# Mutating a minibinder against an Actinomycetes GntR family transcriptional regulator

Target sequence: MTGRGSPSERLYTTLRAAILNGVFAPEQALKPQELANAEKVSLAVAREALLRLVGEGLATRLPNRGFAVPAVNAERWQQIAEARALTEPVMLRLSIERGGVDWEVRVRAAHHHLARTPPWEPGGAFVSDEWSEAHRQFHRALLEGCGNPVLLDGFDRTWTASELARRWSGAILPERDGPAEHAALEEAALSRDAERAAGLLARHVLHTAQGLTAHKD

Starting binder: SKLREAFEKYSEAFLKRADPELRKLLEKYFKMFLRALERLYKNGEFTFNRIREEFRKINPSMPEEEKLDPDFLNRLILQIYIYLRRRLARR

Structure prediction before any mutation:
Amino acid sequence: MTGRGSPSERLYTTLRAAILNGVFAPEQALKPQELANAEKVSLAVAREALLRLVGEGLATRLPNRGFAVPAVNAERWQQIAEARALTEPVMLRLSIERGGVDWEVRVRAAHHHLARTPPWEPGGAFVSDEWSEAHRQFHRALLEGCGNPVLLDGFDRTWTASELARRWSGAILPERDGPAEHAALEEAALSRDAERAAGLLARHVLHTAQGLTAHKD
Amino acid sequence: SKLREAFEKYSEAFLKRADPELRKLLEKYFKMFLRALERLYKNGEFTFNRIREEFRKINPSMPEEEKLDPDFLNRLILQIYIYLRRRLARR
């Protein structure tokens, strides 16, 4: 997928992918002049892209006008999962209540696309960008029937925050019952079984945030 | 040990997905990674920066055709660190 649009948009897309994929170390400085030189863009373009990433929580501001990759923050990642588990099931209930045939079609299409998208990069080492986007699209499609753009904006924010955790936590995320869990979510949602769909989604969100269960005993 | 068990579980899952050529290469690296991790853990030096430092020393010691891409290595170090910290949290 080649970049489209302005130099700032292309740089933003490149940096976003690199950060999510763990190419940069946590807390690594993201120096605007170095990025500008490497990408053959102006300093202003590099700063614009970095500020956009800060707005999404994929970069942090440093003193003296610097930028950095976010820190590993397990507590924040748990808080994000909690927020999602509390809000997304409500949005799914609204989707089931309000969504019509067009919503059903979007859900089926998004699930089909996700199910057909290979979850790993060539070679099998890391989760693919294509799967990650198909995954986002499926989860968003489930909630779009709620008909409330403010709620969907909230979802987009918490999804991006959770995506960082998902991508950095690594390889076990898409393996455990992922296809089966997504199929069950689709089935429950399109059967209009609001209680089951909401429960499945809450468990799915919390399970993903925790990764494989580790017994502390 | 818990460290060995956790790392072996991680590496088994990772190697299962890797294509044959990458798997062969990573089996060499994961053996060296485990030895470094065990040393760091016993010495109380189990931090991201120390792990990254030790793993990065391994790559230059390999034949040129077996060196991991620096970005690939960075991604791998981060995943290993996060995976192990979650499994080795104090009880």

All structures here are computed, and every effect comes from comparing predicted interfaces, not from measurement.

## 1. F48R/D71S/R91K

In predicted binding, F48R/D71S/R91K is a step backward from the parent, the starting binder. F48, in the binder's third helix, lies against target A25 and P26. Arginine gives up A25 but adds a hydrogen bond to P26's backbone and a salt bridge with target E27. S71 still touches target V23, and position 91 stays unengaged. The new polar contacts may not repay the loss of an aromatic surface.

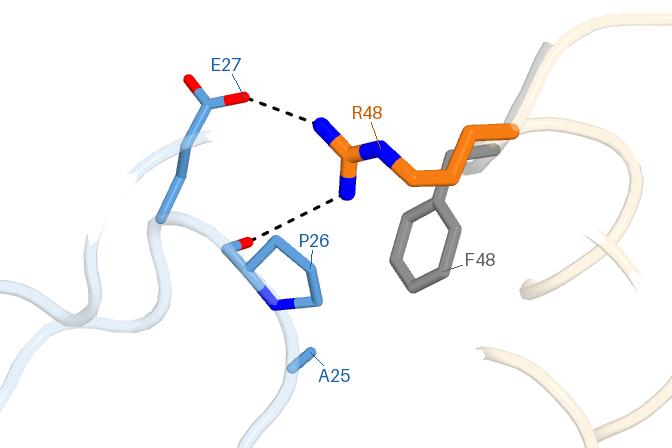
F48R beside target A25, P26 and E27, with the old side chain gray, the new one orange and target residues blue. The close-ups each come from a single predicted structure, whose polar contacts are dashed; the description keeps to bonds found in a majority of the models.

## 2. L78N/I82S/R90S

L78N/I82S/R90S is predicted to help binding and becomes the parent. In the binder's fourth helix, L78 rests on target P26 and W168; asparagine keeps P26 and hydrogen-bonds to the backbone of G22 and F24. S82 retains target W168 and S169 but releases V72 and W77, while S90 grazes target T213. A small amide plausibly suits exposed loop backbone better than leucine, though no mutation is tested alone.

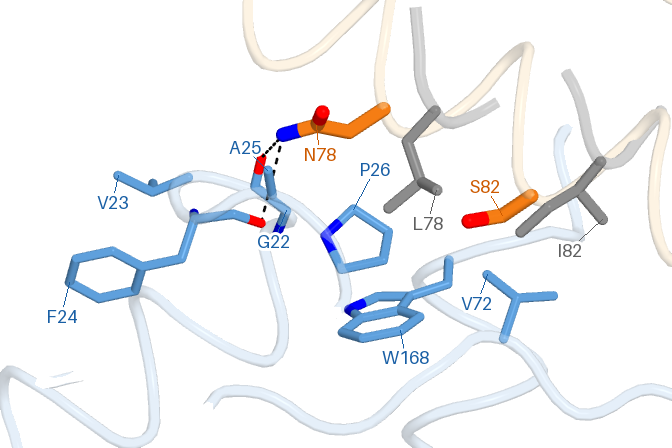
L78N and I82S with target G22 through P26, V72 and W168.

## 3. F14L/D19N/R75W

The computed verdict on F14L/D19N/R75W is strongly destabilizing. No reliable pose emerges, so only the parent's contacts can guide us. There, binder R75 in the fourth helix hydrogen-bonds to target N21, forms a salt bridge with E121 and touches V23 and F126. Tryptophan cannot supply that charge. Binder F14 (against target A125) and D19 (backbone-bonded to target G123) also change and may contribute.

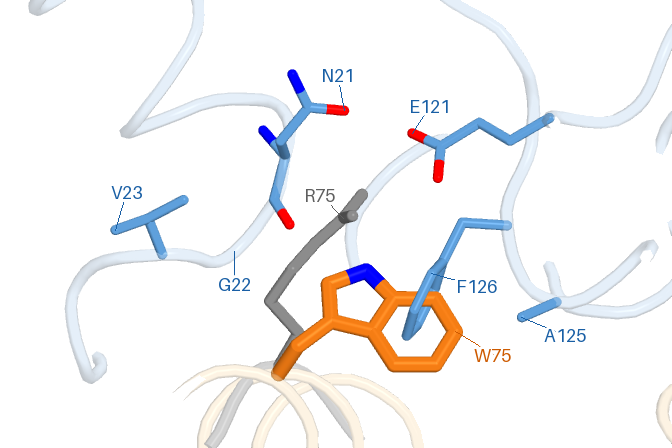
R75W laid onto the parent's pose, near target N21, E121 and F126.

## 4. A18R/R75F/R85A

Modelled binding of A18R/R75F/R85A is far weaker than the parent's, with no trustworthy placement. Phenylalanine at 75 offers neither charge nor side-chain hydrogen bonds to target E121 and N21. Alanine also shortens binder R85, which leans on target V72, and arginine adds bulk at loop position 18, beside target G123.

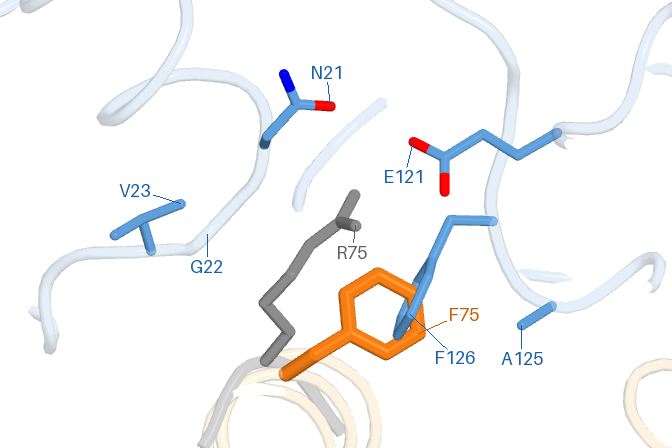
R75F overlaid on the parent's pose, with target N21, V23, E121 and F126.

## 5. Y10L/A13P/A89R

Y10L/A13P/A89R is predicted to bind much worse than the parent. In the binder's first helix, position 10 loses target A171, and P13 only brushes target I172, where alanine sat snugly. R89 loses a marginal contact with target A74. Proline lacks the backbone NH that a helix needs, so it may distort this segment.

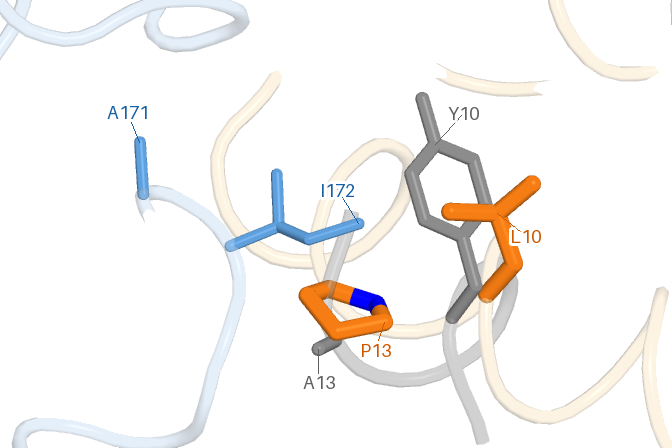
A13P and Y10L next to target A171 and I172.

## 6. R17Y/Y81F/R85E

Carrying R17Y/Y81F/R85E, the modelled complex appears less stable than the parent's. R17, in the binder's first helix, lies against target W120 and hydrogen-bonds to the backbone of G124, A125 and A171. The variant adopts a different pose, with Y17 against target D102, V105 and R106, and neither F81 nor E85 engaged. Arginine can donate to several backbone carbonyls at once, so losing it may release the original pose.

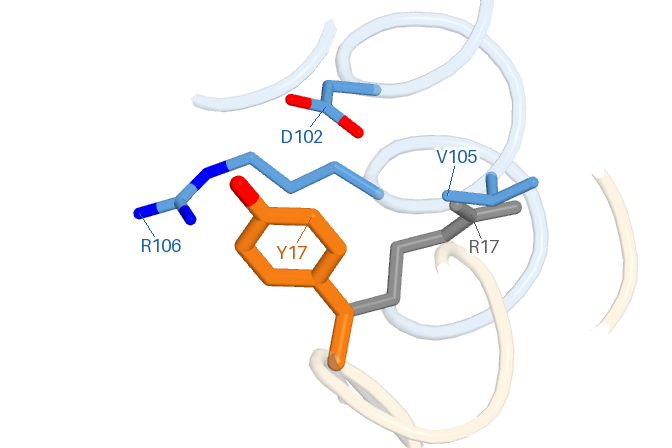
R17Y by target D102, V105 and R106, with the old binder laid onto the new pose.

## 7. R17V/R75K/S82V

For predicted binding, R17V/R75K/S82V is a large step backward, and the binder finds no dependable pose. Valine cannot reproduce R17's hydrogen bonds to the target backbone. Lysine keeps R75's charge but lacks its broad guanidinium group, and V82 adds branching beside target W168 and S169. Changing both arginines together may be too much.

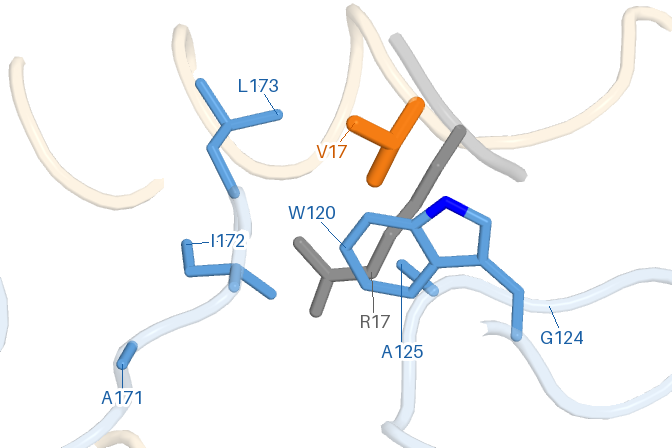
R17V with target W120, G124, A125 and A171.

## 8. Y10R/R75E/R91H

Y10R/R75E/R91H is expected to hurt binding severely, and its placement is unresolved. In the parent's pose, E75 would face target E121, turning a salt bridge into likely repulsion. Binder Y10, which touches target A171, changes too, whereas R91 has no stable contact to lose.

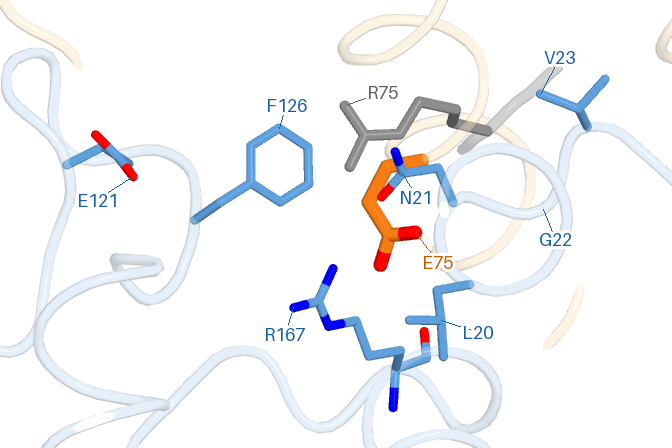
R75E among target N21, E121, F126 and R167.

## 9. L22G/F48S/R75H

The prediction for L22G/F48S/R75H is heavily destabilizing. In a different pose, binder H75 hydrogen-bonds to the backbone of target G22 and W168, abandoning N21 and E121. Histidine is probably too short and too weakly charged to replace arginine. Binder position 48 also loses target A25 and P26, and position 22, in the second helix, loses its faint touch on target G123.

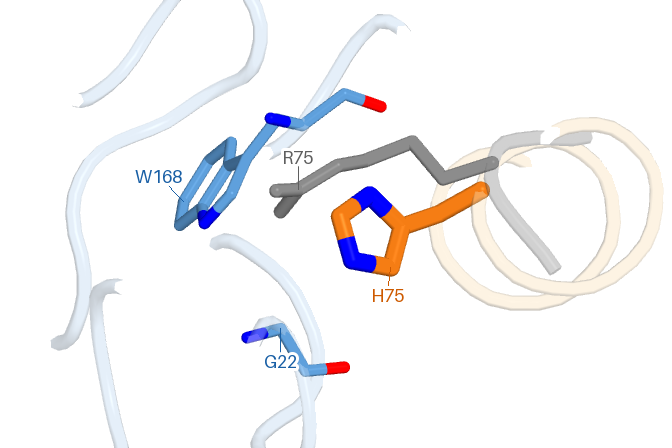
R75H near target G22 and W168, with the old binder superimposed on the new pose.

## 10. F14Y/R17L/R87T

Computed binding of F14Y/R17L/R87T falls far below the parent's, with no credible pose. Leucine cannot make R17's side-chain hydrogen bonds. Threonine probably cannot match the reach of R87, which extends from the binder's fourth helix to bond with target H215 and the backbone of G211 and T213. F14Y, beside target A125, merely adds a hydroxyl.

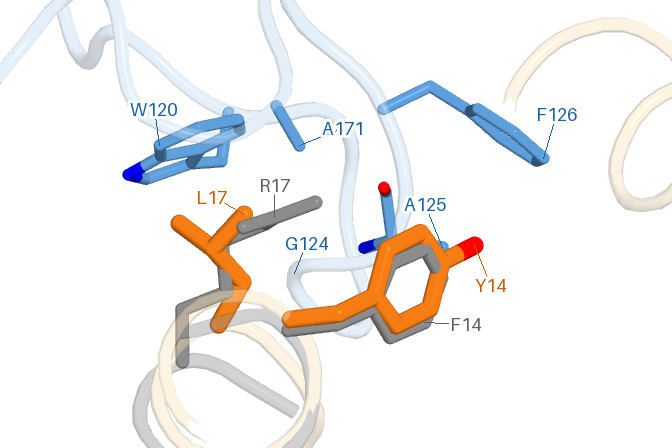
R17L and F14Y placed on the parent's pose, with target W120, G124, A125, F126 and A171.

## 11. R52K/L76I/Y81L

Against the parent, R52K/L76I/Y81L is judged much worse in modelled binding. Binder Y81, in the fourth helix, spans target P26 and V72, while leucine holds neither. K52 still skims target A25, and I76 sits more firmly on target F126. Binder N78 also loses its bond to target F24's backbone. Tyrosine's reach may matter, since phenylalanine was also unengaged in variant 6, albeit in another pose.

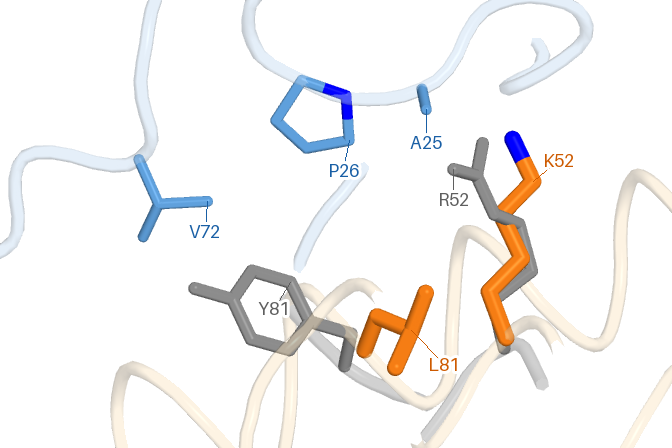
Y81L and R52K alongside target A25, P26 and V72.

## 12. K9R/L40F/R86A

With K9R/L40F/R86A, the predicted complex appears more stable, and this variant becomes the parent. Binder K9 sits near the like-charged target R176, whereas R9 makes no lasting contact; position 40 stays off the interface. In the fourth helix, R86 touches target A74, W77, S169 and L212, but alanine keeps only W77.

Binder N74 and Q79 gain hydrogen bonds to the backbone of target V23 and R167, respectively, while the first helix lets go of target A171 and I172. Less repulsion or less crowding could explain the gain, but the two cannot be separated.

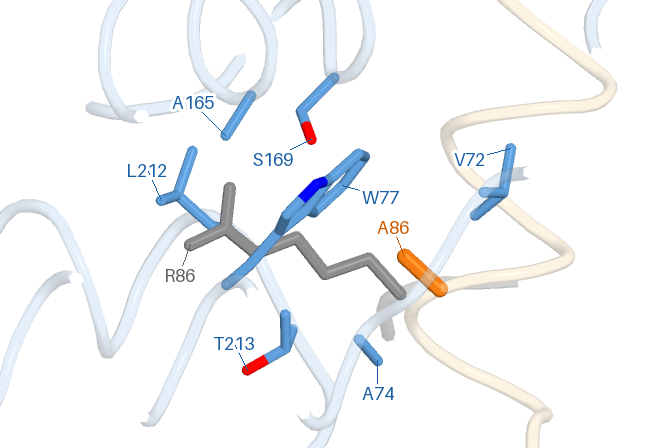
R86A with target A74, W77, S169 and L212.

## 13. E5R/R52N/N74R

In predicted binding, E5R/R52N/N74R is neither a gain nor a loss, so the parent stays. Binder positions 5 and 52 are unengaged before and after. R74 preserves asparagine's hydrogen bond to target V23's backbone, suggesting that more than one polar side chain can serve there.

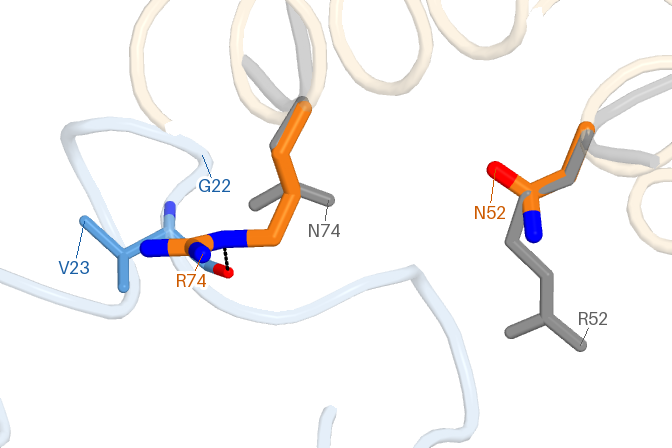
N74R and R52N, with target G22 and V23.

## 14. Y10R/R75G/R85K

Y10R/R75G/R85K is computed to hurt binding badly. Glycine at 75 forfeits the bonds to target N21 and E121 and may also loosen the helix. Binder R17 and D19 lose hydrogen bonds to target A125 and G123. R10 gains target G170 and K85 keeps target V72, evidently without compensating.

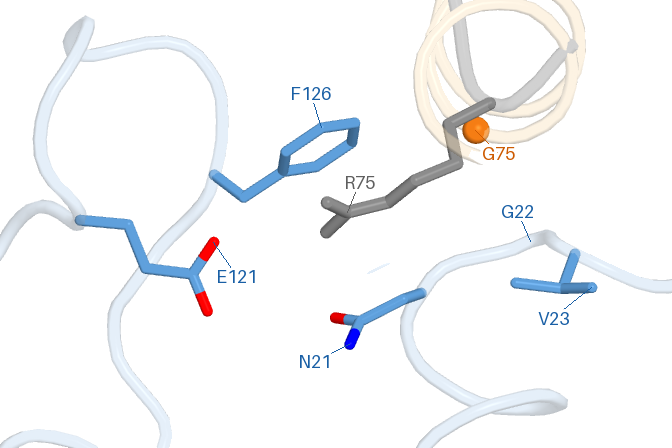
R75G beside target N21, G22, E121 and F126.

## 15. R75F/A86E/R87K

The modelled verdict on R75F/A86E/R87K is strongly destabilizing, and no convincing pose forms. Phenylalanine again removes the polar partner of target N21 and E121. E86 would put charge against target W77, and K87 has fewer donors for the backbone of target G211 and L212.

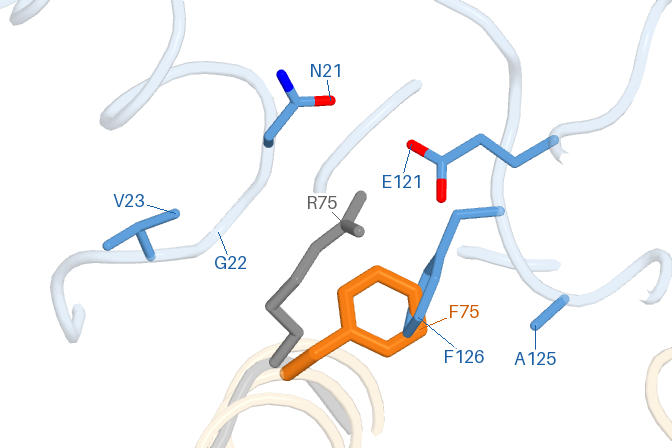
R75F set on the parent's pose, near target N21, E121 and F126.

## 16. F14Y/F72Y/N78H

Predicted binding of F14Y/F72Y/N78H is on par with the parent's, which is retained. Both binder tyrosines keep the phenylalanines' contacts: 14 with target A125, and 72 with A125 and F126. H78 hydrogen-bonds to target F24's backbone instead of G22's and touches P26 and W168. The pose shifts, trading some hydrogen bonds for others. Tolerance of Y14 here points toward R17L or R87T in variant 10.

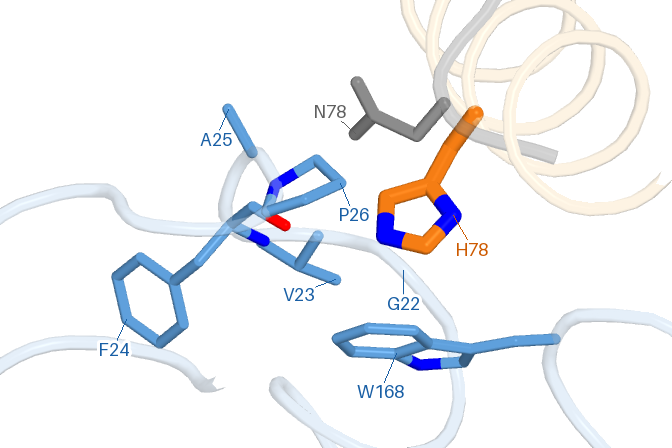
N78H with target G22, F24, P26 and W168.

## 17. Y10H/L22F/R75H

Y10H/L22F/R75H is expected to bind far worse than the parent. In a shifted pose, binder H10 meets target A125, and F22 meets target V23, F24 and A25. H75 only rests on target W168. The added packing apparently cannot replace arginine's bonds to N21 and E121.

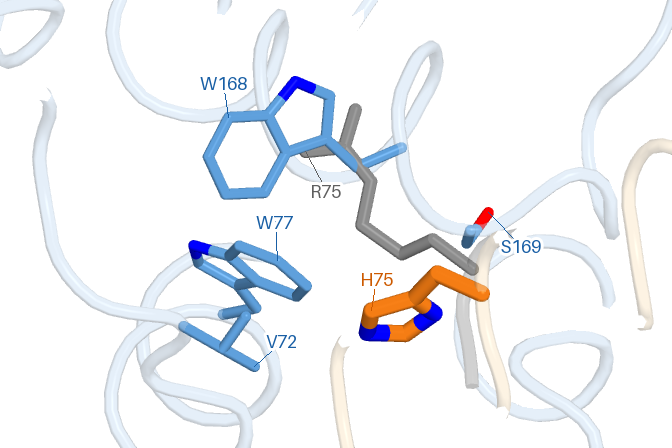
R75H near target V72, W77, W168 and S169, with the old binder laid onto the new pose.

## 18. R75K/L76F/R87K

Carrying R75K/L76F/R87K, the computed complex appears much less stable. Binder K75 touches target V23 and F126 but bonds with neither N21 nor E121. K87 keeps the hydrogen bond to target G211 and loses the one to L212, while F76, like leucine, hardly reaches target F126. Positive charge alone seems insufficient; arginine's length and multiple donors probably matter.

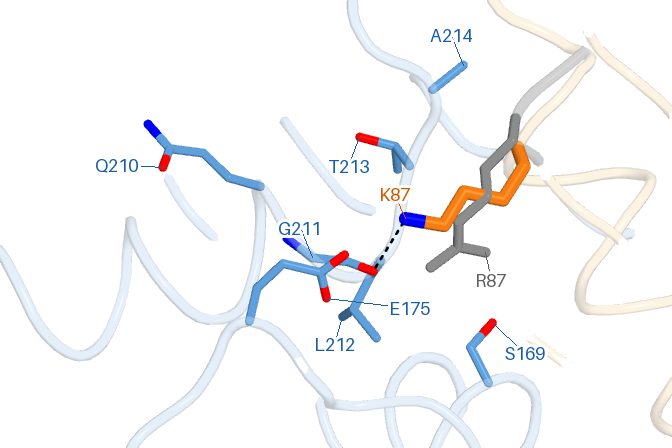
R87K with target G211, L212 and T213.

## What this target wants

The best design is variant 12, which combines L78N/I82S/R90S with K9R/L40F/R86A and is predicted, with a confident interface, to bind far better than the start.

Final binder: SKLREAFERYSEAFLKRADPELRKLLEKYFKMFLRALERFYKNGEFTFNRIREEFRKINPSMPEEEKLDPDFLNRLINQIYSYLRARLASR

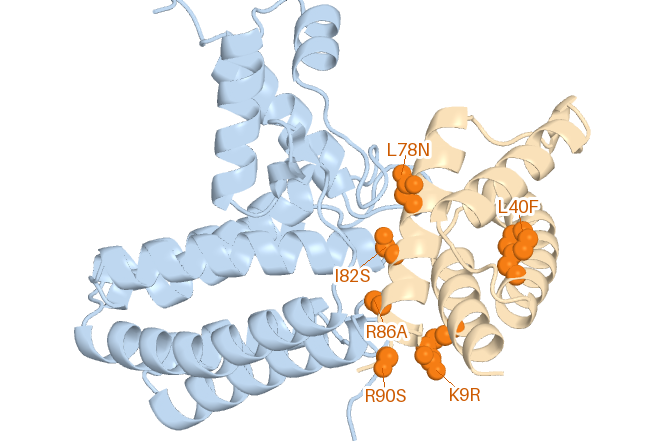
The final complex, with the target pale blue, the binder pale orange and side chains that differ from the start as orange spheres.

Mutations always came in groups, so each preference is an inference. Above all, the predictions favor arginine at binder position 75, linking target N21 and E121: every variant replacing it fares far worse. They also favor R17 and R87, which hydrogen-bond to target backbone at G124/A125 and G211/L212.

Around these anchors, the models favor aromatics at binder positions 14, 48 and 72, against target A25, A125 and F126, and tyrosine at 81, against P26. Hydrogen-bonding side chains suit 74, 78 and 79, while small ones at 82 and 86 fit beside target W168 and W77. The predictions argue against replacing the anchoring arginines, even with lysine, placing an acid opposite target E121, or putting proline in the binder's first helix.